Engineer: Which surface of the target, a STAS domain-containing protein, does this antibody Fv cover?
Target: MTINLPDSPSAPTVDPHWTMSHGDSAFYEIKFTQGTTLNRFLLDEIGSQYCRQNENDRIRVIVHLSGLVDVCPDVAAHLSKAPESTRLALFGNSHVDQVLSGFLMADLSTTKIAKYVTRFDDAIAFLKE
Starting Fv: VH: EVHLVESGGALVKPGGSLKLSCAASGFKSRNIEMSWVRQTPDKRLEWVATINLWAEVKYYPDSVKGQFTISRDNAKNTLYLQMSSLKSEDTAMYYCSIRQRAKRAYWGQGTSVTVSS VL: DVLMTQTPLSLPVSLGDQASISCKSSQSLVYRDGTNWLEWYLQKPGQSPKLLVYKGSDRLSGVPDRFSGSGSGTDFTLKISRVEAEDLGTYYCFQDNFTQRAFGGGTKLEIK

The predicted pose of the binder on its target:
């Protein structure tokens, strides 16, 4: 059992590793600061904040992959535990983005939890099903 | 309807151990944050543990760090609190709480723990 | 850990009075999205605490509009414009920054 006591990323600073906003699409969008590594603690913080800001029971999020430089292996394992109704539109436009999307989706037993897309309309279509 | 039932509270001698349970029902998603909060005899509320959504990230205040362990069984929708090395200051009513969203926070009725020589 | 200082500890009132409860935190409660991670709870005797106000100022559905939460950052206030008998009990402020949580010491609202 691993015990993680105080998570430093929750400290109040002006330099967050990520932001969340509500766009025109009626879906929340996650963006990362350039140079960000996604680990399970960051995943947990993002998920908790999403649930605090969104009263919808279904998770429907556009994840902008630009800014990410790496995805830790434990992230994919935790995403594989997500409820089947979860939809993550992994939005990107570079080779790095495509590779990182592959890491995120490598362990998914449910193929509908996440999808890599390069056009915003495709992200919207996936979140609507 | 969300329903939380705590159990396992008892009278325990100092240094003893106890495992609390909270059976949760009436929610549709494992997208929930689950916590233990205790209320001491002087009516102060103290958060003692949280486990979130689907990660096994666990959070504790300094006061119970290394003494309490939170865990959950998602298949049974059951939250646990393993308490060890109990002291008289751990005497309290222990509440289970869950949060699904900003507006949907729920508490059980509590289970009583008394640590007395 | 974040320390929450709640004043007064006891607030005797007559029915119909205005009541004001202060909560101060040792750290800013503004989260990354600009919202304040501060809640107000009411606990009546023999009951578990019940949420009244979230995000510093937003009332839960069914909470009367005589309850008003305000403030930001480190200083927060709950006001009750005209106290009714059903408002009596102990009020707690609560902060939650995802990694740790803390309650204020409580304010007992009672008839003088």

Analyst: Mainly a helical stretch carrying D44, E45, Q49 and R52, and the acidic loop after it, with E55 and D57. Numbering is sequential along each chain; H: and L: mark the antibody's heavy and light chains, and target residues have no prefix. The structures and every rise or fall in binding are computed, with no measurement to confirm them.

Engineer: What does H:N52->T/H:K103->R do?

Analyst: Computed binding goes up, and this mutant becomes the current lead. H:T52 keeps the asparagine's hydrogen bond and packing with D44. H:R103 forms a salt bridge with E55, where lysine offered packing and a backbone hydrogen bond. That charge pairing may help, though neither substitution is tested alone.

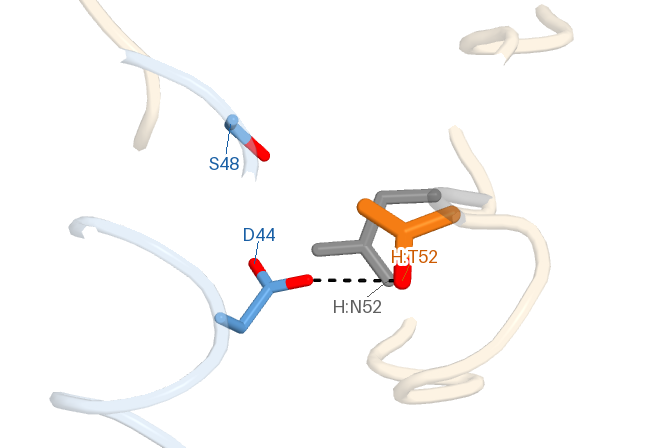
H:N52->T beside D44 and S48, with the old side chain gray, the new one orange and target residues blue. Only one of the repeated predictions is pictured each time, with dashes for its possible hydrogen bonds; the discussion ignores those that don't recur across predictions.

Engineer: And H:Y59->I/H:R101->Y/L:Y31->I/L:R32->G?

Analyst: Computed binding holds about level, so the lead stays. The pose shifts, and hydrogen bonds from H:Y59 to D44, L:Y31 to E45 and L:R32 to the D15 and W18 backbone disappear. H:Y101 trades a salt bridge with D57 for hydrogen bonds and broader packing, which may compensate.

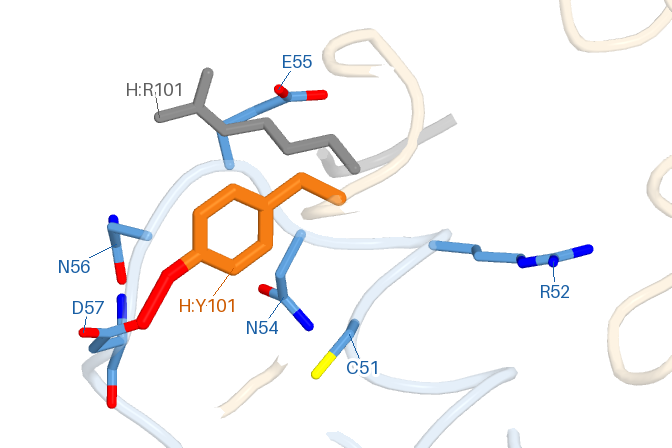
H:R101->Y near C51, E55, N56 and D57.

Engineer: How about H:T52->S/H:Y59->H/H:R103->S/L:Y31->L?

Analyst: This is predicted to impair binding. In a shifted pose, H:S52 still hydrogen-bonds to D44 but no longer packs against it, and H:S103 reduces the E55 salt bridge to hydrogen bonds. Both tyrosines' bonds vanish too, but the previous mutant tolerates that, so the serines may matter more.

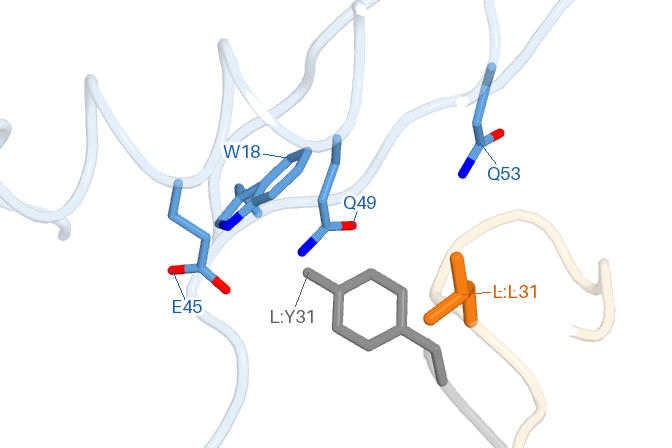
L:Y31->L near E45, Q49 and Q53.

Engineer: What happens with L:R32->S/L:D96->N?

Analyst: Computed binding drops sharply. Serine is too short to replace arginine against P16 and W18, and neutral L:N96 loses the salt bridge to R52, keeping only a backbone bond. Since an earlier mutant holds level without L:R32, the combination may be responsible.

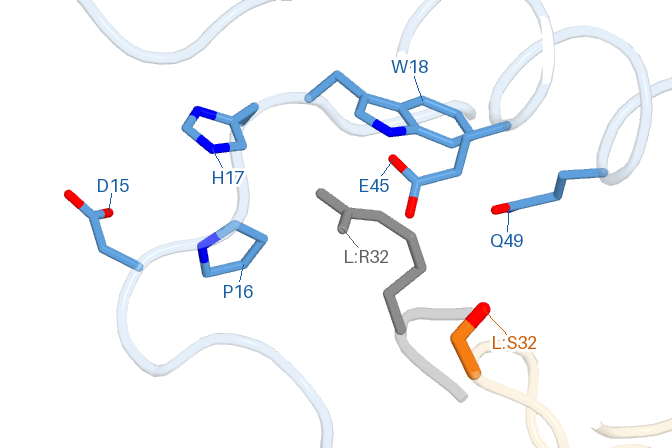
L:R32->S near D15, P16 and W18.

Engineer: And H:N31->F/L:D33->N?

Analyst: Computed binding goes down. H:N31 packs against C51 and I59 and bonds to the D57 backbone, whereas phenylalanine finds no stable contact here. L:N33 retains the hydrogen bond to Q53 but loses its packing.

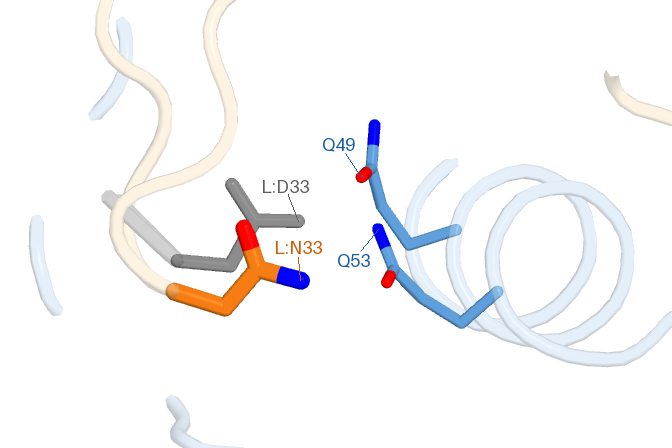
L:D33->N beside Q49 and Q53.

Engineer: What of H:R103->I/L:Y31->A/L:R32->Y/L:D96->N?

Analyst: The pair of chains is predicted to bind far more weakly, and no reliable pose emerges, so new contacts cannot be read. The substitutions remove the side chains that form salt bridges with E55 and R52 and contact E45 and W18, plausibly too much at once.

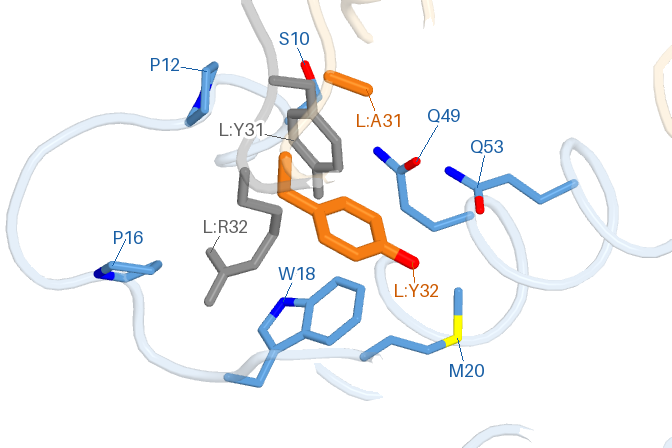
L:R32->Y and L:Y31->A near P16, W18 and Q49.

Engineer: How does H:A55->T/H:K58->T/H:R101->F/L:Y31->S fare?

Analyst: Computed binding is essentially unchanged, and the lead stays. Salt bridges from H:K58 to D7 and H:R101 to D57 go, as does L:Y31's bond to E45. Perhaps offsetting this, H:T55 adds a hydrogen bond to D44, while H:F101 packs against E55 and N56.

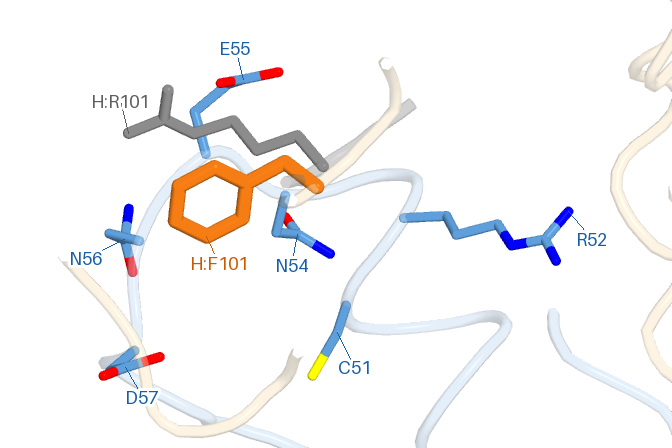
H:R101->F near E55, N56 and D57.

Engineer: And H:W54->Y/H:K58->R/L:W37->F/L:D96->S?

Analyst: Computed binding falls steeply. The pose moves, and tyrosine loses tryptophan's packing on I59, K81, A82 and P83. H:R58 loses D7, while L:F37 still lies against R52. L:S96 hydrogen-bonds to R52, but that arginine's salt bridges with both position L:96 and H:E33 are gone.

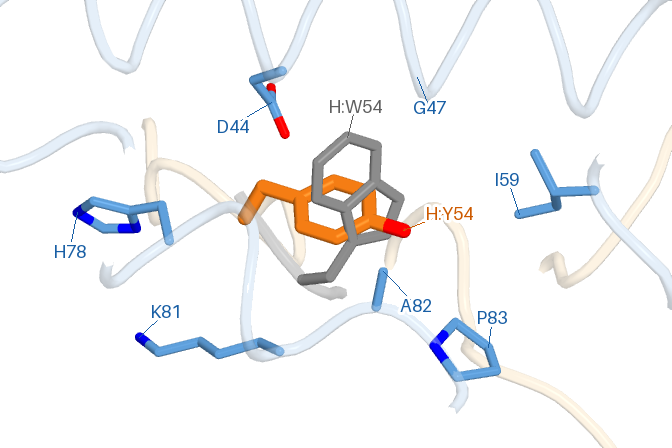
H:W54->Y near I59, K81, A82 and P83.

Engineer: What about H:W54->Y/H:A102->E?

Analyst: These are predicted to impair binding. The smaller ring touches only P83, and H:E102 loses alanine's backbone bond to R52 without forming a salt bridge. The H:R103 bridge to E55 also breaks; an extra acid may suit this acidic loop poorly.

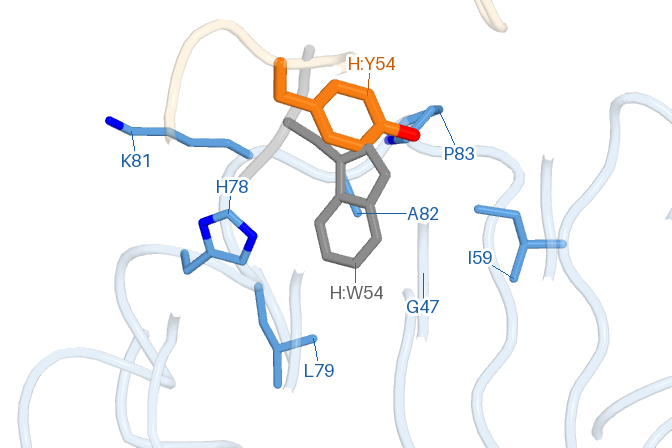
H:W54->Y near I59, H78, A82 and P83.

Engineer: And L:D96->P/L:F98->Y?

Analyst: Computed binding goes down a long way. Proline cannot pair with R52's charge, and L:Y98 lies against E45 and S48, giving up phenylalanine's contact with Q49 and R52. Loosening two holds on R52 together may explain it.

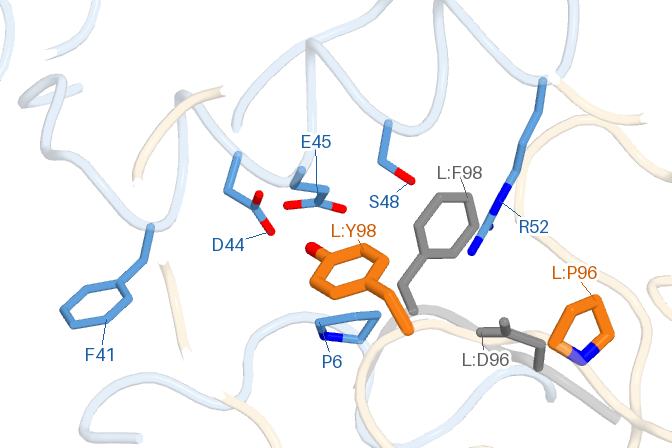
L:F98->Y and L:D96->P near E45, S48 and R52, with the old binder laid onto the new pose.

Engineer: What does H:W54->D/H:E56->G/H:V57->L/L:F98->P give?

Analyst: A large fall in computed binding, with no dependable pose. Two aromatic rings go, along with H:E56's salt bridge to K81, and the valine against F41 and D44 grows bulkier. Their separate effects are unknown.

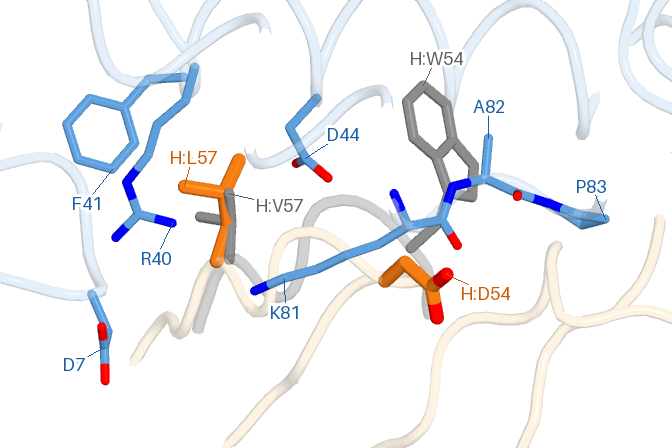
H:W54->D and H:V57->L near F41, D44, K81 and P83, with the mutant laid onto the earlier design's pose.

Engineer: And H:T52->V/L:R32->L?

Analyst: This is predicted to impair binding severely. Valine has threonine's shape but no hydroxyl to bond with D44, and H:Y59's bond to D44 goes too. L:L32 still packs on P16 and W18, without hydrogen bonds. Depriving D44 of polar partners seems a likely cost.

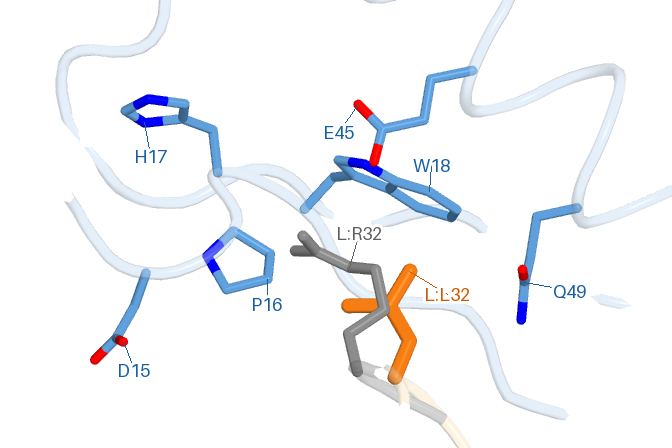
L:R32->L near D15, P16 and W18.

Engineer: How about H:E56->R/H:Y59->F/L:D96->S/L:T99->N?

Analyst: Computed binding is much lower. Reversing the charge at H:56 forfeits the K81 salt bridge and puts arginine near R40, where repulsion is likely. In the shifted pose, H:F59 cannot bond to D44, R52 loses both salt bridges, and L:N99 leaves P12.

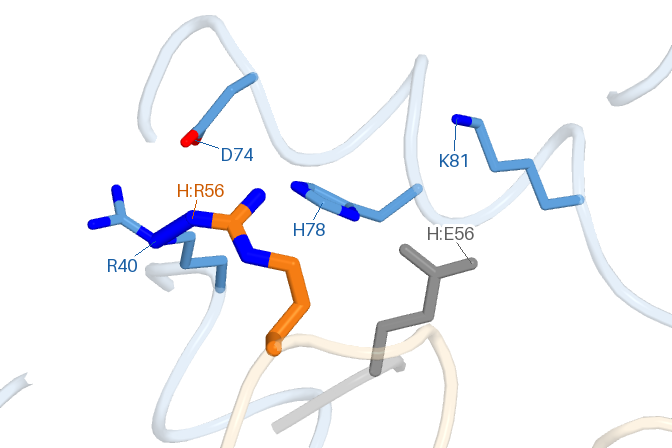
H:E56->R near R40, H78 and K81.

Engineer: And H:N31->F/H:A105->V/L:D96->N/L:T99->R?

Analyst: This is predicted to improve binding, and it becomes the current lead. The pose shifts, and H:F31 now packs against G47, Y50, C51 and I59. L:R99 exchanges threonine's P12 contact for packing on P9 and a salt bridge with E45. H:V105, like alanine, makes no lasting contact. These gains may outweigh R52's lost salt bridges; H:F31 and L:N96 both appear in poorer mutants, so context evidently matters.

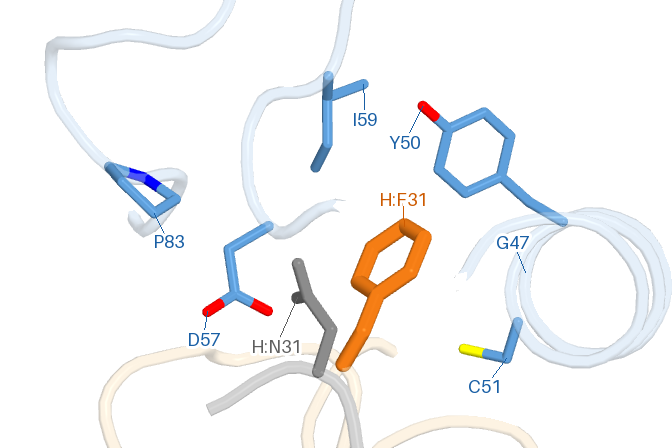
H:N31->F near G47, Y50, C51 and I59.

Engineer: Which design is best overall?

Analyst: That one, carrying H:N31->F/H:N52->T/H:K103->R/H:A105->V/L:D96->N/L:T99->R. Its modelled interface is confident, and computed binding is far above the start.
Final Fv: VH: EVHLVESGGALVKPGGSLKLSCAASGFKSRFIEMSWVRQTPDKRLEWVATITLWAEVKYYPDSVKGQFTISRDNAKNTLYLQMSSLKSEDTAMYYCSIRQRARRVYWGQGTSVTVSS VL: DVLMTQTPLSLPVSLGDQASISCKSSQSLVYRDGTNWLEWYLQKPGQSPKLLVYKGSDRLSGVPDRFSGSGSGTDFTLKISRVEAEDLGTYYCFQNNFRQRAFGGGTKLEIK

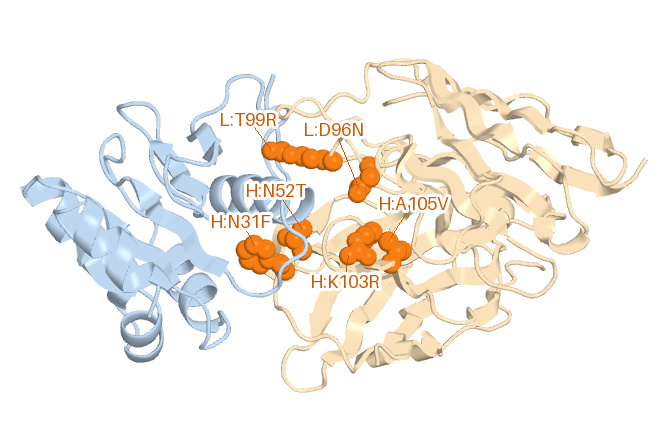
The final complex, with the target pale blue, the binder pale orange and side chains that differ from the start as orange spheres.

Engineer: What does this target want from a binder?

Analyst: The predictions favor hydrogen-bonding side chains around D44, especially H:T52, and positive ones facing the acids: H:R103 and H:R104 at E55 and D57, and L:R99 at E45. They favor large rings against the helix around G47 and C51, from H:W54 and, in the final pose, H:F31. H:E56 complements K81, and L:R32 covers P16 and W18. H:R101 and L:Y31 appear more flexible.

With substitutions always grouped, the cautions are tentative: avoid shrinking H:W54, removing the H:T52 hydroxyl, reversing the charge at H:56, or giving up R52's salt bridges without new contacts elsewhere.